# Fitting a nanobody to Vibrio TusB

How can a binder grip a surface where exposed backbone runs between greasy and charged side chains? Backbone groups need well-aimed hydrogen bonds, while nonpolar patches need close packing. This site on Vibrio TusB poses both problems to a nanobody. All structures and binding changes here are computed, not measured.

Target: MLHIVQTAQALSEVSDAYQEGDQVLLVEDSVYVSHAQHPMFTILKPMDVSVLKEDALARGIFNRVSPSLCVVDFAGFVELTATHPTSLTWN

Starting nanobody: QVQLVESGGGLVQAGGSLRLSCAASGFSISSYYMYWYRQAPGKEREWVAAINPNGGLTEYADSVKGRFTISRDNAKNTVYLQMNSLKPEDTAVYYCYVWASRGYWGQGTQVTVSA

In silico complex, binder last:
């Protein structure tokens, strides 16, 4: 399953629902969690997490995304949705 | 055409050092996060190190932290992996990777660490 996460506040619920083989994509304001000093950063550690480049660029944080996370662009977002039979959007 | 070419692998004794290079062509690495992965015989490919576009942030797998250093020279369009205090467990094919509209992998370079 693909989890499309729009807010940091949704991550505790995403973590509870996450299963092996799932992928997480941080979009919109949730991209701020990708900074290693963010209070919620450690919640990402057991999950397969990608960060949308365009949203990180729009927020001026692209160079501060932790290199421990994957960075994808809009083409990568499309590919993730095609790879997973189901997706959920969380806000 | 995007292409990544690794070099610098070889046979080295435990405790030794190697420096890997990843020469990129067909794009400028200066706007991309760059990654090193490795694959040991009979194992899944695993992440080793990553570096942000300006080189100011690096991260490492726990198994290599303190021994390996990722760096980049954007003017030469090249990423490096300095590997020190090598262990037999570091024996693998090492791959350079980038996401640029799709995933691109290099062909890999073999590192063999003998006891």
């Amino acid at each position: 399953m693909l989890h499309i996460v729009q807010t940091a506040q949704a991550l505790s619920e995403v973590s509870d629902a996450y299963q092996e083989g799932d992928q997480v994509l941080l979009v919109e304001d949730s991209v701020y969690v990708s900074h290693a000093q963010h209070p919620m950063f450690t919640i990402l550690k057991p999950m397969d997490v990608s960060v949308l480049k365009e949203d990180a660029l729009a927020r001026g944080i692209f160079n501060r995304v932790s290199p421990s996370l994957c960075v994808v662009d809009f083409a990568g977002f499309v590919e993730l949705t095609a790879t997973h039979p189901t997706s959920l959007t969380w806000n | 055409q995007v292409q990544l070419v690794e070099s610098g692998g070889g046979l080295v004794q435990a405790g030794g050092s190697l420096r890997l290079s990843c020469a990129a062509s067909g794009f400028s690495i200066s706007s991309y996060y760059m990654y090193w992965y490795r694959q040991a015989p009979g194992k899944e490919r695993e992440w080793v190190a990553a570096i942000n576009p300006n080189g100011g942030l690096t991260e490492y797998a726990d198994s290599v932290k303190g021994r390996f250093t990722i760096s980049r020279d954007n003017a030469k369009n090249t990423v490096y992996l300095q590997m020190n205090s090598l262990k037999p467990e570091d024996t693998a094919v090492y791959y350079c990777y980038v996401w640029a509209s799709r995933g691109y992998w290099g062909q890999g370079t073999q590192v063999t660490v003998s006891a």

Numbering is sequential along each chain, rather than by an antibody scheme. Substitutions are always in the binder, and each candidate is built from and compared with the best design so far.

## N54D+W99H

Q: Is N54D+W99H predicted to improve complementarity with the target?

A: No, predicted binding worsens greatly. In CDR3, W99 packs against target V72 and G76 and hydrogen-bonds to D73. The smaller histidine lies against target C70 and V72 without that bond, a plausible cost. CDR2 position 54 only grazes target N63 either way.

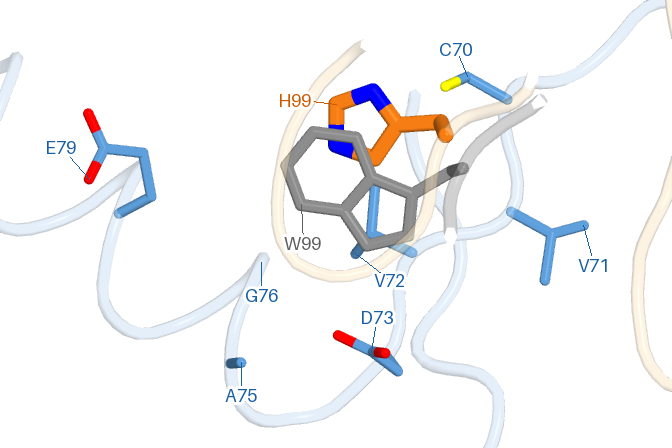
W99H near target C70, V72 and D73, with the old side chain gray, the new orange and the target blue. Dashes in these pictures mark polar contacts in a single prediction; some don't hold up in repeat predictions, and the text doesn't count them.

## W99H+A100V

Q: Judge W99H+A100V: does predicted binding drop?

A: Yes, steeply. H99 keeps only target V72, and neighboring V100, like the alanine, just brushes target D73. Binder S101 also loses its backbone hydrogen bond to that aspartate, so CDR3 seems poorly anchored.

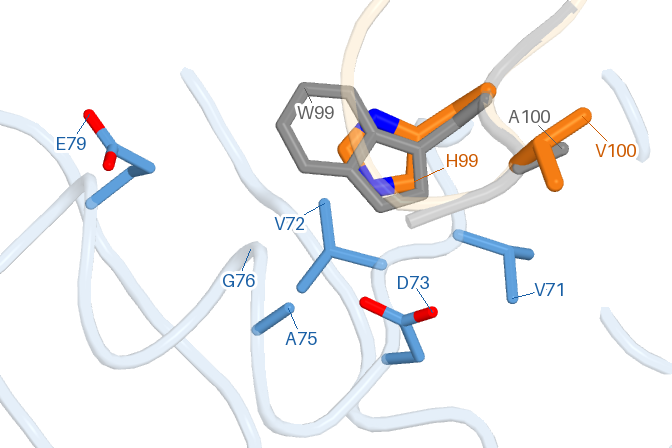
W99H+A100V beside target V72 and D73.

## Y35I+N54L+S101N

Q: Should Y35I+N54L+S101N bind worse than the best design so far?

A: Yes, it is predicted to bind worse, and in a different pose. CDR1's Y35 hydrogen-bonds to the backbone of target L69 and V71, which isoleucine's side chain cannot do. I35 and N101 skim other target residues, and L54 finds no steady partner.

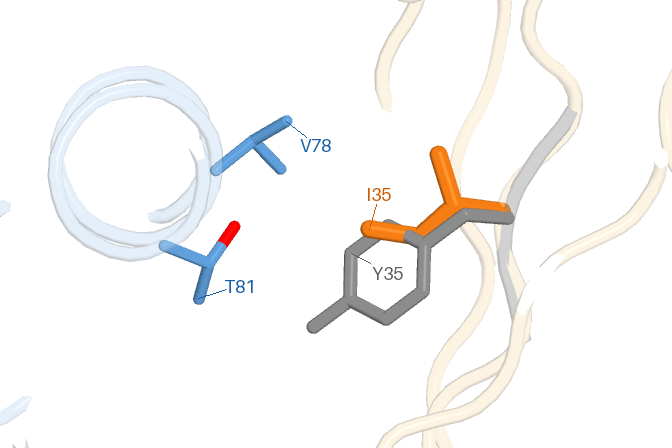
An overlay of Y35I near target V78 and T81.

## N52W+N54V

Q: Is N52W+N54V expected to bind worse?

A: Yes, far worse, with no reliable pose. CDR2's N52 normally hydrogen-bonds to the backbone of target N63. Tryptophan may be too bulky there, though the valine could also contribute.

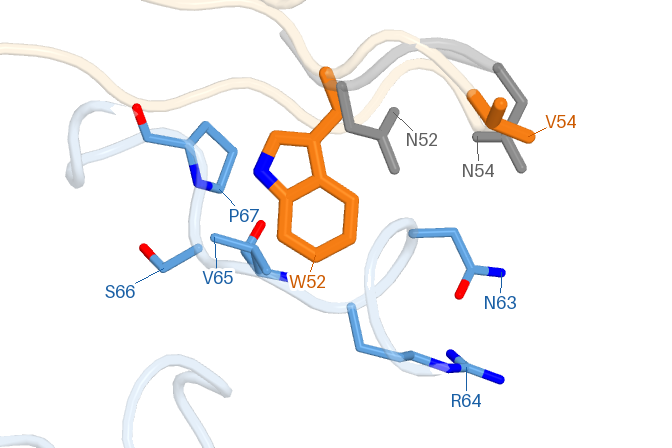
N52W+N54V near target N63 and R64.

## Y32M+L57Y+S101D

Q: Does Y32M+L57Y+S101D enhance predicted binding?

A: No, it reduces it sharply and leaves the pose uncertain. Binder Y32 hardly touches the target, but L57 in CDR2 rests on target R64 and P67, where tyrosine might crowd. The new D101 could also repel target D73.

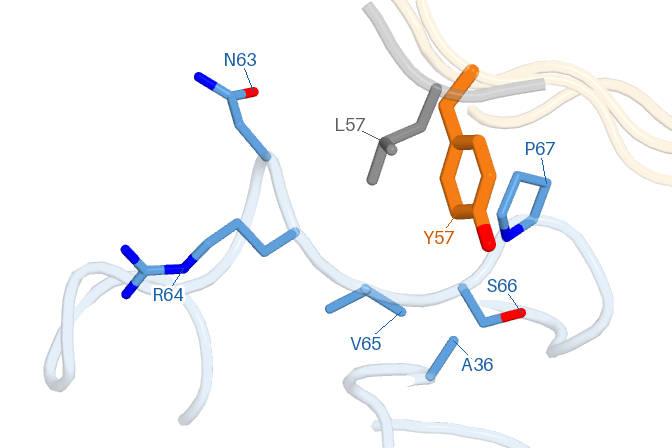
L57Y near target R64 and P67.

## T58A+W99H+S101G

Q: Is T58A+W99H+S101G predicted to improve complementarity?

A: Yes, predicted binding improves, and all three substitutions carry forward. H99 packs on target V72 and now hydrogen-bonds to both the side chain and backbone of D73. G101 keeps the backbone bond to that aspartate, while CDR2 position 58 still grazes target P67. Glycine's flexibility may let histidine settle as it does not in the earlier candidates, but no substitution is isolated.

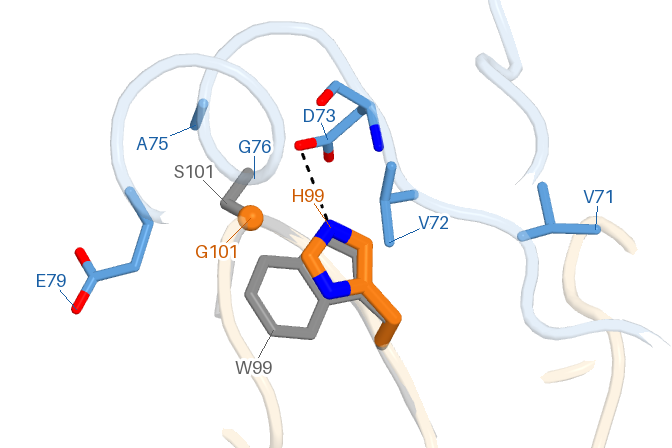
W99H+S101G beside target V72 and D73.

## Y35N+L57Y+G101S

Q: Judge Y35N+L57Y+G101S: does predicted binding drop?

A: Yes, heavily, and no dependable pose emerges. Asparagine is polar but probably too short to reach the target backbone as Y35 does. The larger side chains at binder positions 57 and 101 may add to the loss.

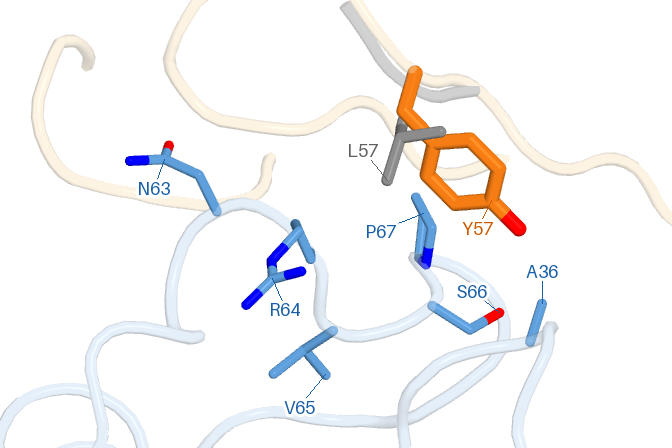
An overlay of L57Y near target R64 and P67.

## P53I+E59R+Y97E

Q: Should we expect P53I+E59R+Y97E to bind worse than the best design so far?

A: Yes, much worse, with its placement unresolved. In CDR2, P53 lies against target F62, and E59 against target P67 and S68. Losing proline's rigidity or reversing the charge could disturb that fit. CDR3's Y97 has no steady target contact to lose.

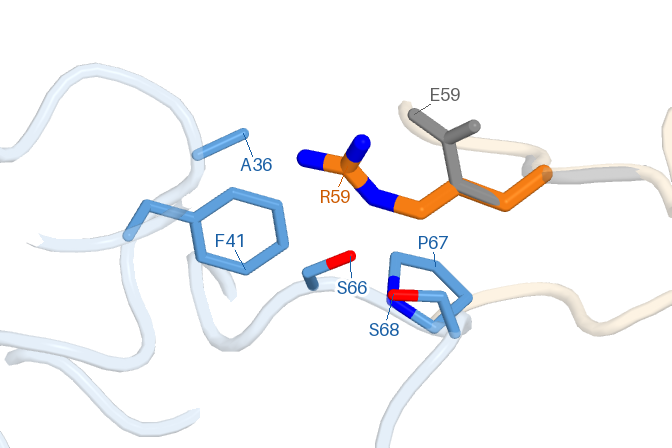
An overlay of E59R near target P67 and S68.

## N54W+Y97H

Q: Is N54W+Y97H expected to bind worse?

A: Yes, far worse. W54 gains packing and a backbone hydrogen bond with target N63, and H97 stays clear of the target. Meanwhile binder H99 picks up target C70 but loses both bonds to D73, apparently a poor trade.

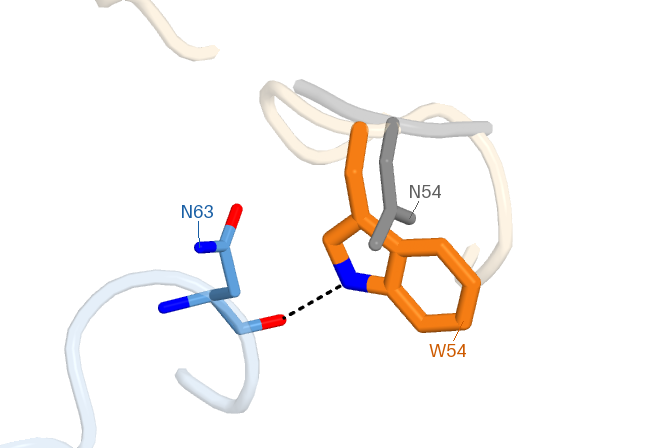
N54W beside target N63.

## L57I+Y97D

Q: Does L57I+Y97D enhance predicted binding?

A: No, it reduces it. Isoleucine, branched closer to its backbone, keeps target P67 but lets go of R64. D97 makes no steady contact, yet CDR3 loosens: H99 leaves target V72, and both H99 and G101 lose a bond to target D73. Position 97 may support the loop indirectly.

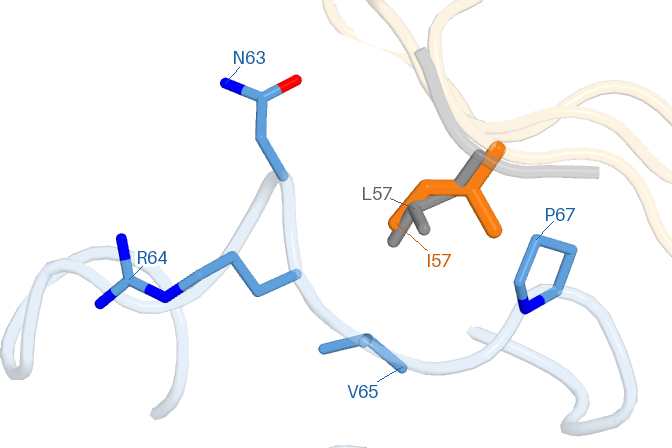
L57I near target R64 and P67.

## S31T+Y33F+L57G

Q: Is S31T+Y33F+L57G predicted to improve complementarity?

A: No, predicted binding worsens greatly, without a trustworthy pose. CDR1's Y33 packs against target F62, V65, P67 and V71 and hydrogen-bonds to the backbone of the first two. Phenylalanine lacks the hydroxyl for those bonds, and G57 gives up leucine's packing, so either could be responsible. Binder position 31 is peripheral.

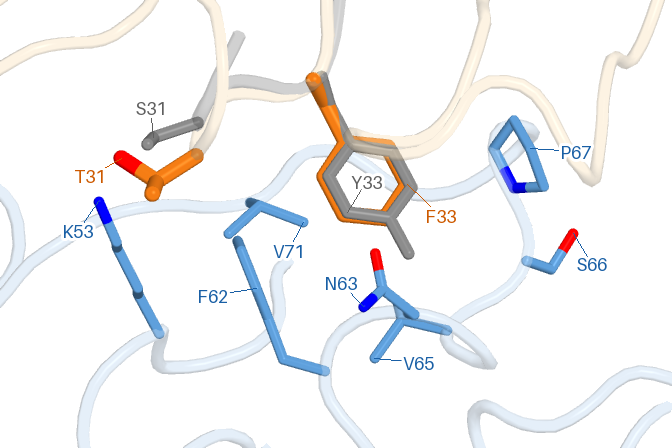
Y33F+S31T near target K53, F62 and V65.

## A50S+I51V+P53Y

Q: Judge A50S+I51V+P53Y: does predicted binding drop?

A: Yes, by a wide margin. Within CDR2, S50 adds a hydrogen bond to the backbone of target P67, V51 still skims that proline, and Y53 covers target N63 as well as F62. These contacts do not explain the loss.

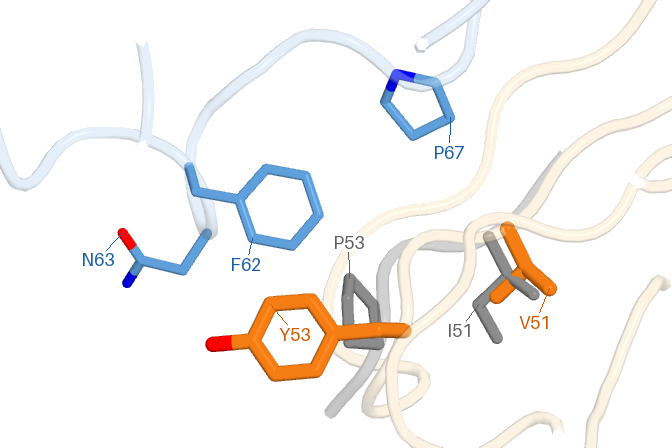
P53Y+I51V near target F62, N63 and P67.

## S31T+N54D+G103P

Q: Should S31T+N54D+G103P bind worse than the best design so far?

A: Yes, the prediction is far worse. T31 gains a backbone hydrogen bond to target K53, and D54 still grazes target N63, but binder H99 loses both bonds to target D73. P103 has no steady target contact, though its rigid ring may reshape CDR3.

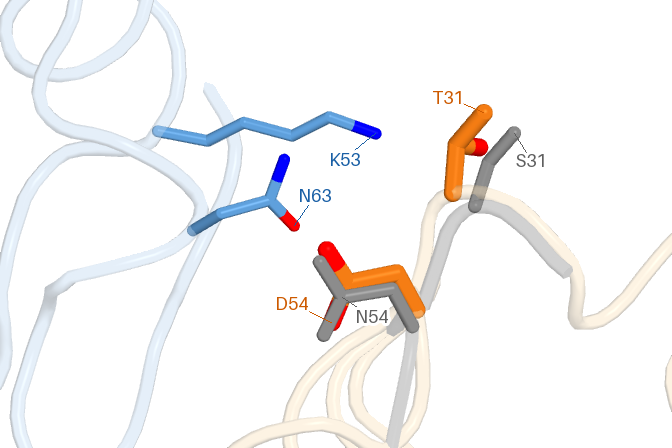
S31T+N54D near target K53 and N63.

## Y33L+H99F

Q: Is Y33L+H99F expected to bind worse?

A: Yes, much worse, and the pose is in doubt. Both new side chains are nonpolar, so neither can replace the hydrogen bonds from binder Y33 to the target backbone or from H99 to target D73.

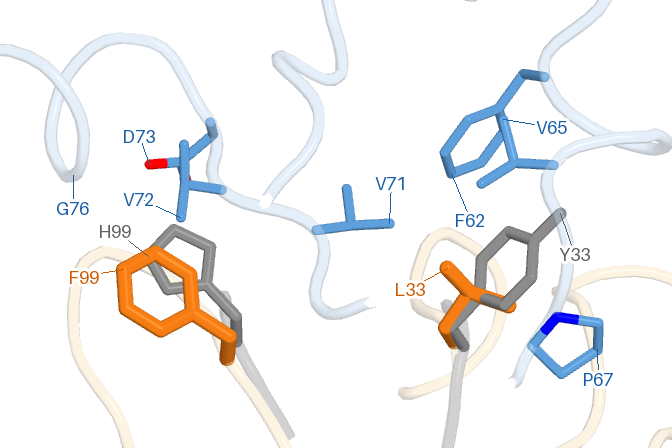
Y33L+H99F near target F62, V65 and D73.

## N52L+P53Q+E59H

Q: Does N52L+P53Q+E59H enhance predicted binding?

A: No, it reduces it severely, leaving no credible pose. Leucine cannot make asparagine's bond to the backbone of target N63, and the other substitutions alter residues that pack on target F62, P67 and S68. Their shares cannot be separated.

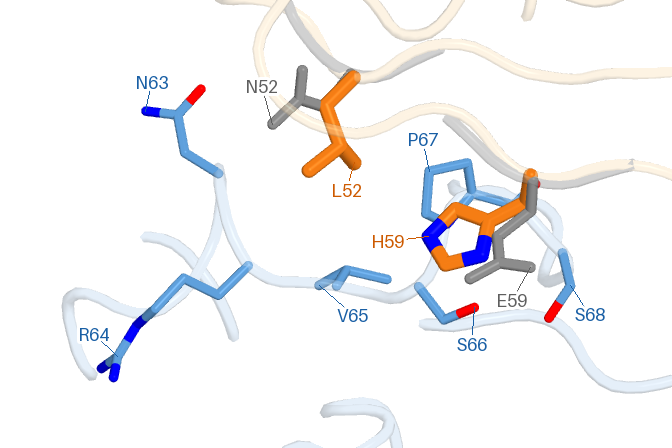
An overlay of E59H+N52L near target N63, P67 and S68.

## Y35P+L57D+E59L

Q: Is Y35P+L57D+E59L predicted to improve complementarity?

A: No, predicted binding worsens greatly and the nanobody shifts. Binder L59 now packs on target E54 and F74, while binder P35 and D57 make only glancing contacts. Losing tyrosine's backbone bonds and leucine's packing plausibly releases the original grip.

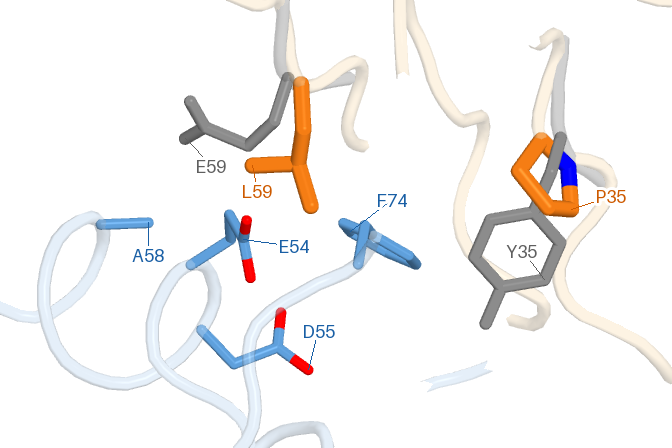
An overlay of E59L+Y35P near target E54 and F74.

## S31Q+Y33R+N54H

Q: Judge S31Q+Y33R+N54H: does predicted binding drop?

A: Yes, sharply, with no convincing pose. Binder positions 31 and 54 touch the target only lightly, making Y33R the likeliest cause. Arginine can donate hydrogen bonds but brings charge to a largely nonpolar patch.

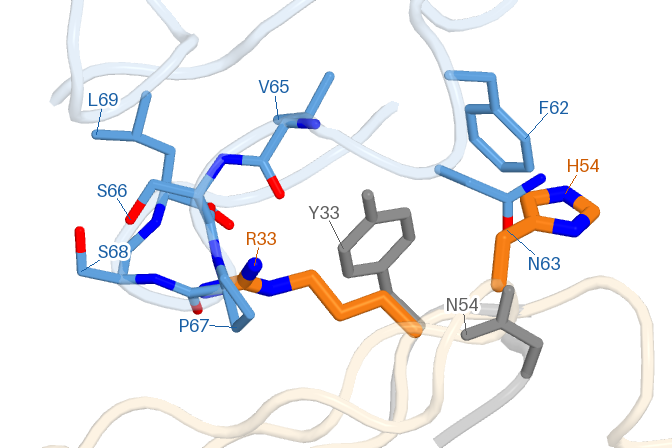
An overlay of Y33R+N54H near target F62, N63 and V65.

## Y33I+H99N

Q: Should we expect Y33I+H99N to bind worse than the best design so far?

A: Yes, far worse, and its position is uncertain. Isoleucine lacks tyrosine's ring and hydroxyl, while asparagine may not match histidine's reach toward target D73.

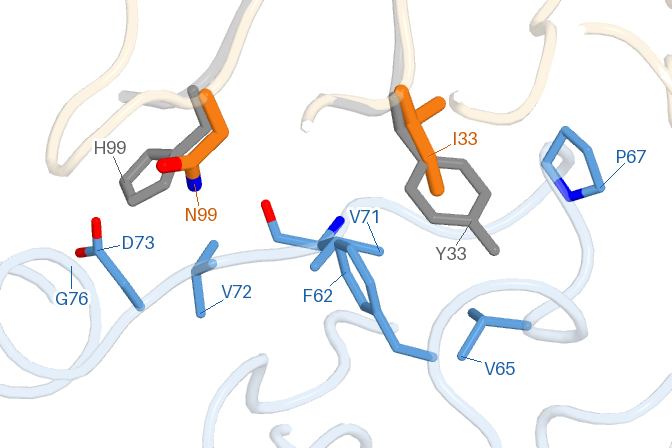
An overlay of Y33I+H99N near target F62, V65 and D73.

## G56D+A100V

Q: Is G56D+A100V expected to bind worse?

A: No, better, and both substitutions are kept. D56 in CDR2 has no steady target contact and V100 only brushes target D73, but binder H99 now packs against that aspartate too. The gain may come indirectly from loop shape. A100V also appears in an earlier losing candidate, so context probably matters.

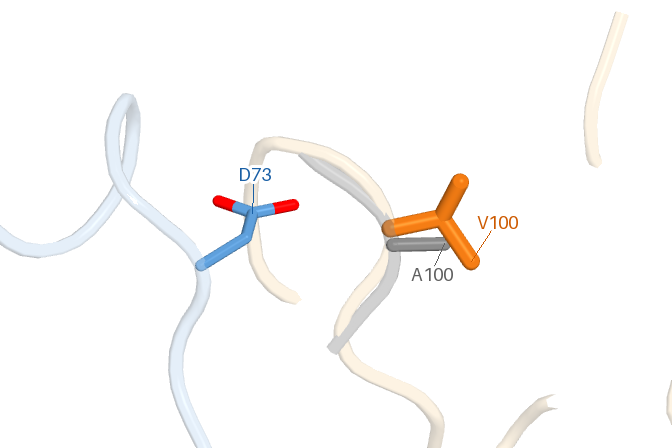
A100V beside target D73.

## What this target asks of a binder

The best design overall carries G56D+T58A+W99H+A100V+S101G. It has a confidently modelled interface and is predicted to bind far better than the start.

Final nanobody: QVQLVESGGGLVQAGGSLRLSCAASGFSISSYYMYWYRQAPGKEREWVAAINPNGDLAEYADSVKGRFTISRDNAKNTVYLQMNSLKPEDTAVYYCYVHVGRGYWGQGTQVTVSA

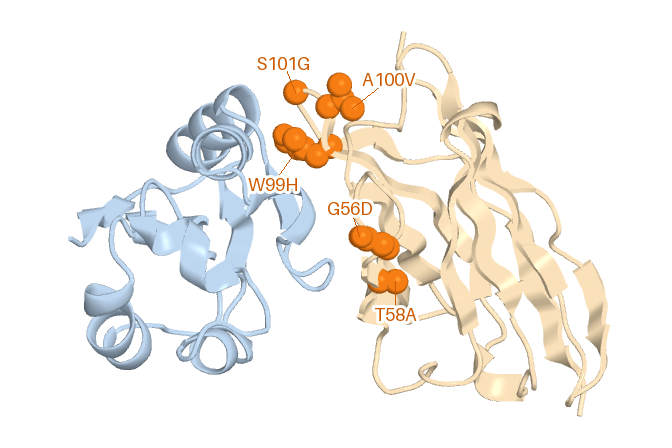
The final complex, with the target pale blue, the binder pale orange and changed side chains as orange spheres.

The predictions favor tyrosines at binder positions 33 and 35, combining ring packing with hydrogen bonds to the backbone of target F62, V65, L69 and V71. They favor a compact polar N52 for target N63, and P53 against target F62. Binder A50, L57 and E59 pack around target P67, with framework W47 against target S68. In CDR3, they favor H99 alongside V100 and G101, with the histidine and glycine hydrogen-bonding to target D73.

Since substitutions always come in groups, these preferences are inferences. The predictions argue against replacing either tyrosine, adding bulk at binder positions 52 to 54, or gaining peripheral contacts at the expense of bonds to target D73. Even binder positions 97 and 103, away from the target, deserve caution, because they may hold CDR3 in shape.